Client: The target is shikimate kinase from Bacillales: MANIFFIGFMGTGKSTVGRALTERIGWKFIDTDQEIVRREKRSIPEIFASQGEAYYRELESQVIADVARNDNQVVTTGGGAVLRRENLCHMRKNGFIISLHATPEAIIERVRNQSDRPLLQQGELTEQVHRLLRERAGLYDQADLIIDTTTLTVREIVEQILRAPNVPLR

The starting nanobody is: EVQLQASGGGLVQPGGSLRLSCAASGISVSLLEISWYRQAPGKQREVVATITSDGRTNYQDSVEGRFTISRDMAKNTVYLQMNSLKPEDTAVYFCNALMLLDKIYNYWGQGTQVTVSS

Modelled complex:
């Protein structure tokens, strides 16, 4: 009868935590960007390049709406899913929203490590991350549970979720 | 699919010039931040020059004034013009493309060898 949706900026641990939670509760794991790619048979950058952000955001909203019709899913969403109010409305109708936060410094370090890219001389990635975080200020607070992942292990985060009131565990 | 093809390396004498090319397919270079990196044997890969999606350029101190990064939108290609080459510029040169959306998308081309020796 319910789902768990993860929202949060890039580098906050949504996928890692979502997979670990899925393993603990035995639900199905869905990543909305992977579902977009499966449907479109194109990568997210290719979709942006050929048809622009507005088209991608429409696909994202369609996937979220479709996924929200099912039950017993752990769903990870893209960092920009919170930009459209309708996405949050669909998640709330049949789910519990968990927002993962981290400090900008932690986000930048995690993103840097994932890119397999030597440090940029002028910190341009750092400036872009800060810009996006400023533009999206407050949007990741729209959740039933907020967890700062900066200093917590994946196990600690999952335990906090499992103890939280109103989490739909069955 | 996004792909990058680097070319233009070779053997030159000190003081010589080369132009490296990074041809992109699957996406316009106008949407990418493109950087040239180099890696000498036994050393870490280091950034040499960057051109942002809006055309701003940045250079490592040791190459500024000698190297110029530029792009040709019609050929969907980014160039590194390398002048006044020195033996310490000897390395494998790689191009990298970055696109920042809701997360980082990052692509590497194959390397092209630049050798500066007398």
């Amino acid at each position: 009868m319910a789902n768990i949706f993860f929202i949060g900026f890039m580098g906050t641990g949504k996928s890692t935590v979502g997979r670990a939670l899925t393993e603990r509760i035995g639900w199905k794991f869905i990543d909305t960007d992977q579902e977009i790619v499966r449907r479109e048979k194109r990568s997210i950058p290719e979709i942006f390049a050929s048809q622009g952000e507005a088209y991608y955001r429409e696909l994202e909203s369609q996937v979220i709406a479709d996924v929200a019709r099912n039950d017993n899913q752990v769903v990870t969403t893209g960092g920009g899913a919170v930009l459209r109010r309708e996405n949050l409305c669909h998640m709330r109708k049949n789910g519990f929203i968990i927002s993962l936060h981290a400090t900008p410094e932690a986000i930048i370090e995690r993103v840097r490590n994932q890119s397999d890219r030597p440090l940029l001389q002028q910190g341009e990635l750092t400036e872009q991350v800060h810009r996006l975080l400023r533009e999206r200020a407050g949007l990741y607070d729209q959740a039933d549970l907020i967890i700062d992942t900066t200093t917590l292990t994946v196990r600690e985060i999952v335990e906090q979720i499992l103890r939280a009131p109103n989490v739909p565990l069955r | 699919e996004v792909q990058l093809q680097a070319s233009g390396g070779g053997l030159v004498q000190p003081g010589g010039s080369l132009r490296l090319s990074c041809a992109a397919s699957g996406i316009s270079v106008s949407l990418l931040e493109i950087s040239w990196y180099r890696q000498a044997p036994g050393k870490q890969r280091e950034v040499v020059a960057t051109i942002t999606s809006d055309g701003r350029t940045n250079y490592q101190d040791s190459v500024e004034g000698r190297f110029t990064i530029s792009r040709d939108m019609a050929k969907n290609t980014v160039y590194l013009q390398m002048n006044s080459l020195k033996p310490e510029d000897t390395a494998v040169y790689f191009c990298n493309a970055l696109m920042l959306l809701d997360k980082i998308y990052n692509y590497w081309g194959q390397g092209t060898q630049v050798t500066v020796s007398s």

Consultant: All structures and binding outcomes discussed here are computational predictions, not experimental measurements.

Client: What does Y107->V do in the binder's CDR3, numbering straight along each chain?

Consultant: The variant ranks worse, so the starting design remains the reference. Y107 only grazes the target's P45, and the smaller valine has no lasting contact, though the binder's Y37 now rests against target R117. So faint a lost contact does little to explain the result.

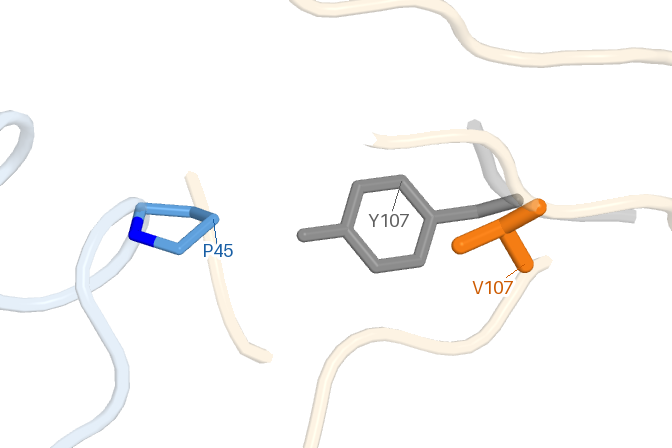
Y107->V beside target P45, with the old side chain in gray, the new one in orange and target residues in blue. Here and below, any dashes link polar atoms that lie close in one sampled model; the text follows the consensus of the predictions, so the two can differ.

Client: How about D102->M, also in CDR3?

Consultant: That is a large predicted loss, and it is not kept. D102 forms salt bridges with the target's R57 and R136, lies against its G79 and hydrogen-bonds to the backbone of its G80, despite the like charge of target E60 nearby. With methionine, the model cannot place the binder reliably. The likely reason is that an uncharged side chain cannot replace a carboxylate paired with arginines.

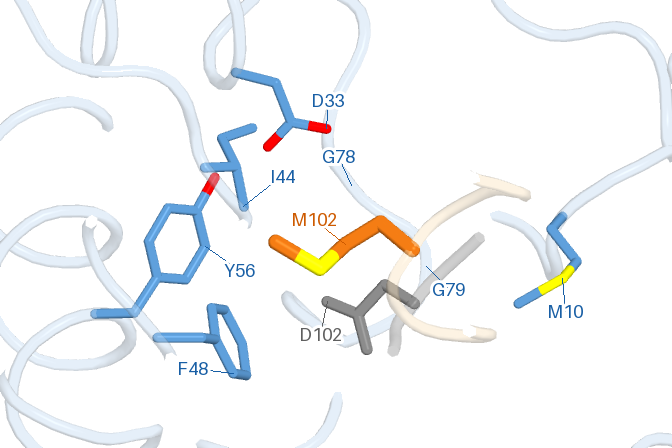
D102->M among target residues including D33, I44, Y56 and G79.

Client: What happens with Y107->M?

Consultant: It ranks about level, and the reference stays. Methionine also gives up the light touch on target P45, while the binder's Y37 and N106 settle against target R117. Since valine and methionine both lose that touch and fare differently, it is unlikely to be what decides the outcome.

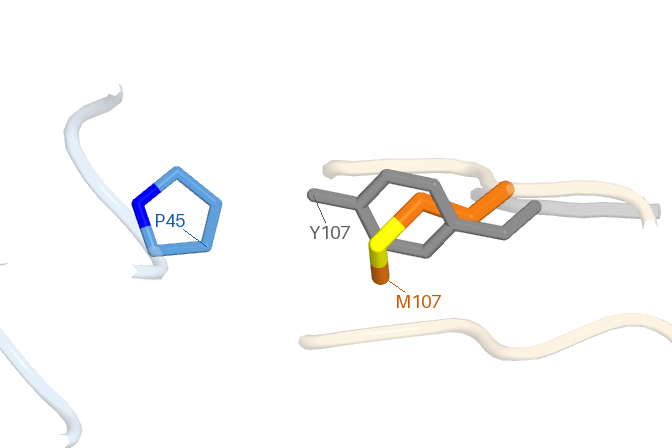
Y107->M next to target P45.

Client: And I27->Y in CDR1, together with L101->I and D102->Y in CDR3?

Consultant: The modelled interaction gets much weaker, so none is kept from this variant. In the reference, I27 lies against the target's A49 and L101 against its P45 and F48. The variant has no dependable binding geometry from which to read new contacts. Losing D102's charge is a plausible cause, given the methionine result, but the changes cannot be separated here.

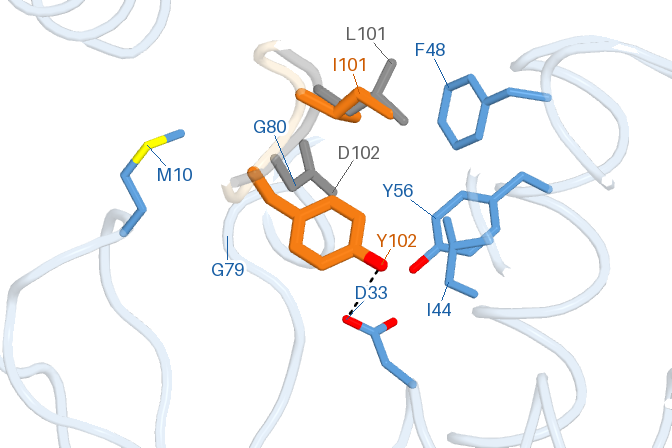
D102->Y and L101->I, with target residues including I44, F48, G79 and G80.

Client: What about N96->Q, at the base of CDR3?

Consultant: This ranks better and becomes the reference. N96 hydrogen-bonds to target R117, whereas the longer glutamine has no persistent partner in this variant. Elsewhere, the binder's W108 gains contact with target D116, and its R45 leaves target P118. A small resettling along that target loop may help, but the contacts give no clear explanation.

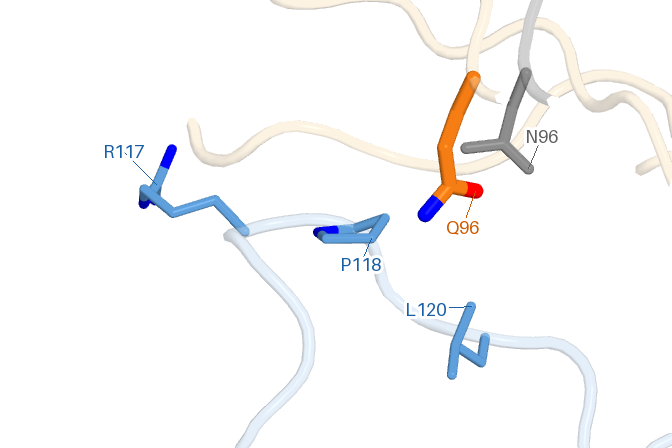
N96->Q near target R117, P118 and L120.

Client: How does D54->S in CDR2 fare with L101->I and I104->L in CDR3?

Consultant: Together they give a predicted gain, and all three enter the reference. D54 has no regular contact, while serine brushes target E124, so removing a negative charge near that glutamate may help. I101 retains the leucine's contacts with target P45 and F48 and adds I44. L104 still meets target L125 but trades V111 for Q114 and S115. Both swaps keep a hydrophobic side chain while moving its branch point, which may improve the fit. No single change can take the credit.

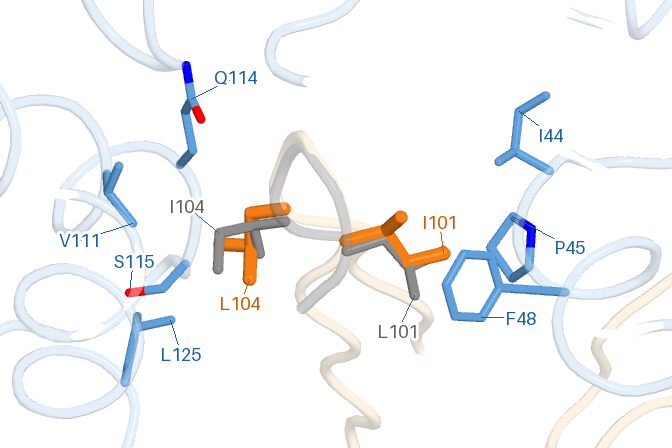
L101->I and I104->L with target I44, P45, F48, V111, Q114, S115 and L125.

Client: What does L32->T do in CDR1?

Consultant: The modelled interaction gets stronger, and T32 is carried forward. Neither leucine nor threonine holds a contact with the target here, so the effect looks indirect. The binder's G26 gains a backbone-to-backbone hydrogen bond with target E46, its S28 meets A49 and its Y107 settles onto P45. Meanwhile, binder I27 and L31 leave target A49, and binder I101 leaves target I44. The smaller, more polar residue may let CDR1 sit differently against this target helix.

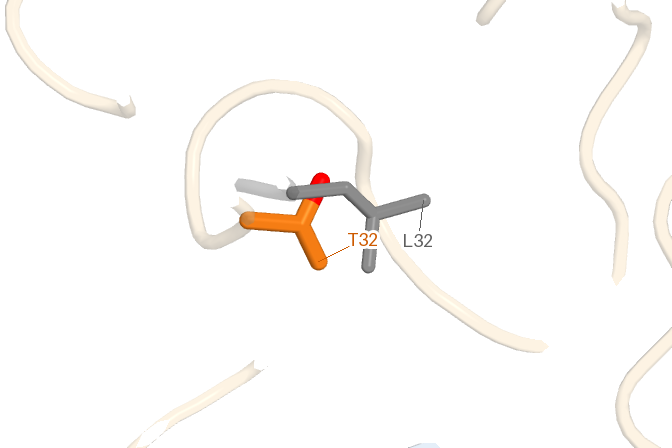
L32->T, with no target residue near enough to be drawn.

Client: Suppose T50->W and Y59->S in CDR2 come with D102->L?

Consultant: That variant ranks far worse and is set aside. T50 skims the target's R117, Q122 and G123, while the bulky tryptophan reaches L120 and Q121. Serine loses Y59's faint contact with target Q122. Leucine at 102 lies against target I44 and Y56, without the aspartate's salt bridges or hydrogen bond. The binder's Y37 also switches its hydrogen bond from target R117 to Q121. New hydrophobic contacts probably cannot make up for the missing charge pairing, though the CDR2 changes may contribute.

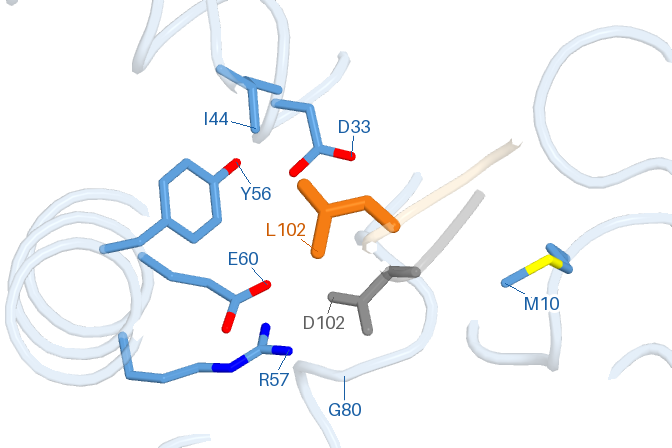
D102->L among target residues including I44, Y56, R57, E60 and G80.

Client: And Y105->V alone, in CDR3?

Consultant: The predicted loss is large, so the tyrosine stays. Y105 rests on the target's I44 and P45. Valine meets P45, F48 and A49 instead, and the whole binder shifts. Binder E1 and G26 lose their backbone hydrogen bonds to target E46, while new bonds form to target E127 and Q128. I infer that the broad ring helps seat the binder in a way a short, branched side chain cannot.

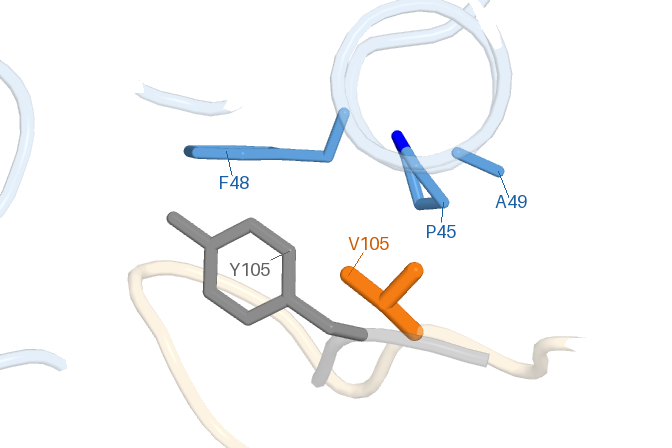
Y105->V with target P45, F48 and A49, the old binder overlaid on the new pose.

Client: What comes of S28->A, S53->T and L100->I, one in each CDR?

Consultant: There is no appreciable predicted change, and the reference stands. Alanine has a lighter contact with target A49 than S28 does. Threonine keeps S53's hydrogen bonds to target E124, as its hydroxyl would allow, and adds some packing there. I100 still meets the target's M10, L125 and Q128 but lacks the leucine's reach to V129 and L132. These conservative changes may each be mild, or may offset one another.

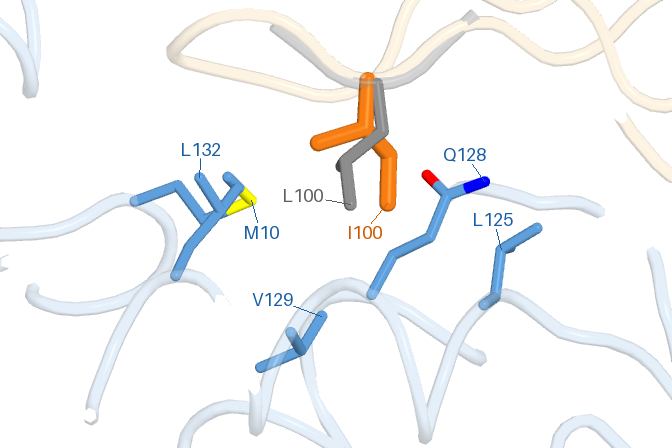
L100->I with target M10, L125, Q128, V129 and L132.

Client: What about T50->M by itself?

Consultant: It ranks much the same and is not adopted. Methionine replaces the threonine's glancing contacts with firmer packing against target R117. The binder's E33 also packs against that arginine, while its S28 loses target A49. Position 50 seems to have room for a longer, flexible side chain without benefiting from it.

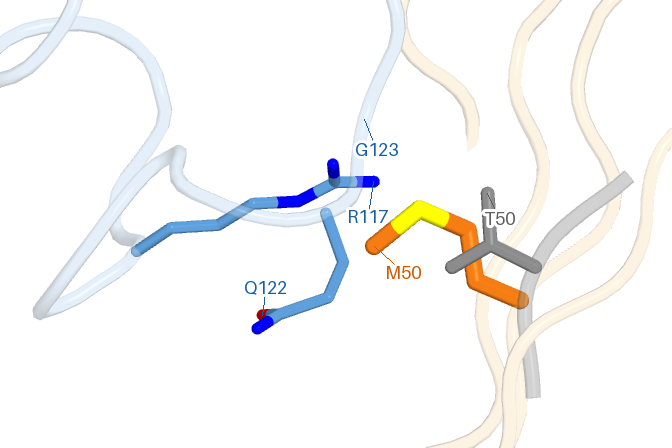
T50->M beside target R117, Q122 and G123.

Client: How do S28->G, I101->E and D102->Q work together?

Consultant: The modelled interaction becomes far weaker, and the reference is unchanged. No trustworthy placement emerges. Glycine removes the side chain by target A49, and glutamate puts a charge where I101 meets the hydrophobic target F48. Glutamine can hydrogen-bond but cannot form D102's salt bridges. The result fits a need for negative charge at 102, without isolating it.

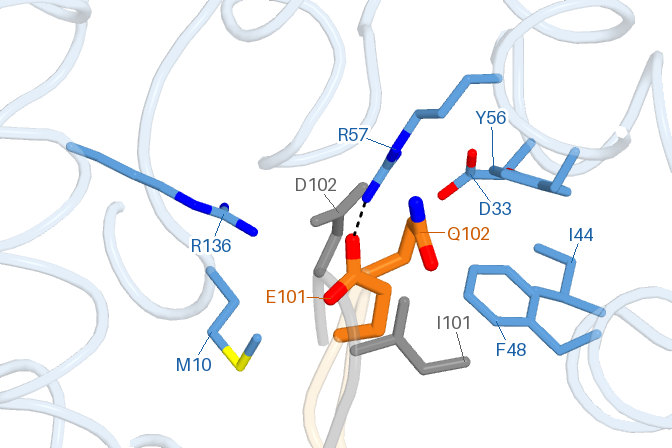
D102->Q and I101->E, with target residues including F48, R57 and R136.

Client: And L31->R in CDR1, with L98->F and K103->R in CDR3?

Consultant: A large predicted loss follows, so all three are dropped. L31 sits against target F48, whereas arginine only skirts F48, A49 and G52. F98 retains the leucine's contact with target R117 but exchanges S115 for L125. K103 just brushes target M10, while R103 forms salt bridges with the target's D31 and D33. The binder's G26 also loses its bond to target E46. Disturbed packing may outweigh the new charge pairs, but no one change can be blamed.

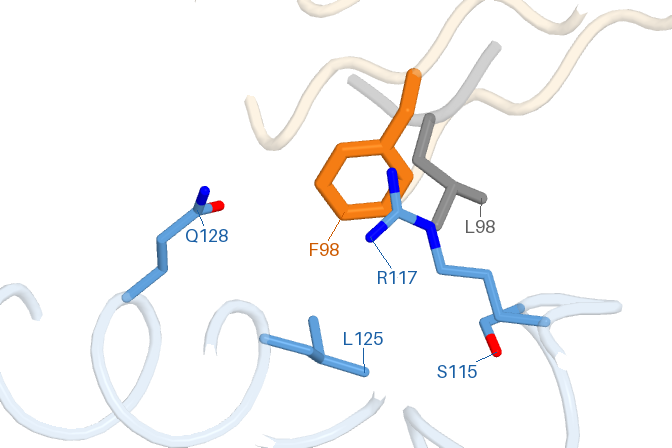
L98->F with target S115, R117, L125 and Q128.

Client: What does I101->M do?

Consultant: The ranking is essentially unchanged, and I101 stays. Isoleucine and methionine both lie against target F48, which suggests that this aromatic surface accepts hydrophobic side chains of different shapes.

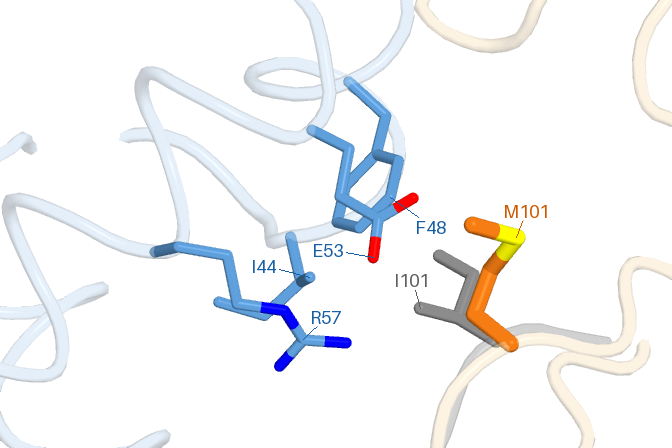
I101->M near target I44, F48, E53 and R57.

Client: What about L100->I, K103->F and L104->Y, all in CDR3?

Consultant: This ranks much worse, and the reference holds. I100 again falls short of target V129 and L132. F103 lies against the target's D33 and G78, putting a nonpolar ring beside a charge. Y104 keeps the leucine's contacts with target V111 and S115 but loses Q114, and binder N106 loses its hydrogen bond to Q114's backbone. Since L100->I also appears in a level variant, the aromatic changes are the likelier cause, though that remains an inference.

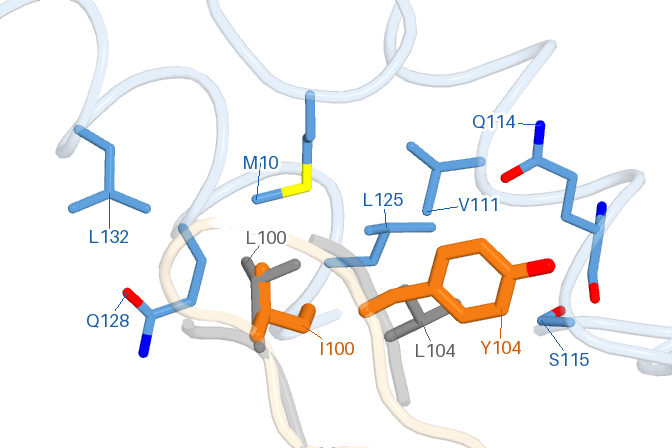
L100->I and L104->Y, with target residues including M10, V111, Q114, S115 and L132.

Client: Which design is best overall?

Consultant: The one carrying L32->T, D54->S, N96->Q, L101->I and I104->L ranks far better than the start, with a confidently predicted interface.

Its sequence is: EVQLQASGGGLVQPGGSLRLSCAASGISVSLTEISWYRQAPGKQREVVATITSSGRTNYQDSVEGRFTISRDMAKNTVYLQMNSLKPEDTAVYFCQALMLIDKLYNYWGQGTQVTVSS

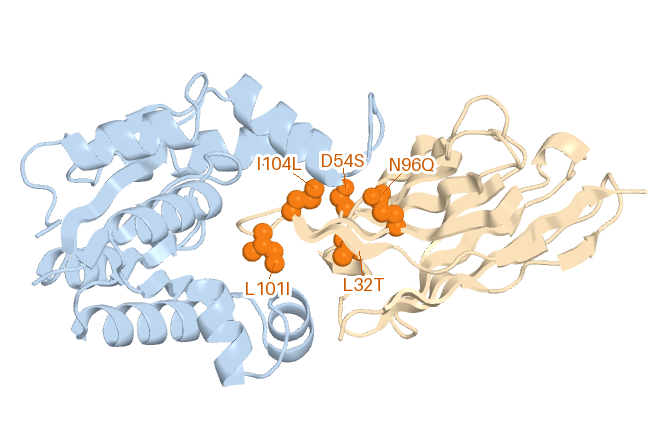
The final complex, with the target in pale blue, the binder in pale orange and side chains that differ from the start as orange spheres.

Client: So what does this target want from a binder?

Consultant: The predictions favor aspartate at binder position 102, facing target R57 and R136, and a broad tyrosine ring at 105 against target I44 and P45. These have the clearest support from single changes. Around them, the best design uses medium-sized hydrophobic side chains: L100 by target M10, L125 and L132, I101 by target F48, where methionine ranks about as well, and L104 by target V111.

Polar contacts complete the modelled interface. Binder E33 pairs with target R117 and binder R56 with target E127, while binder S53 hydrogen-bonds to target E124. The predictions also favor T32 and Q96, which may act indirectly.

They argue against uncharged replacements at 102 and valine at 105 or 107. Less certainly, since these only come in combinations, they discourage charges facing target F48 and aromatic rings at binder positions 98, 103 and 104.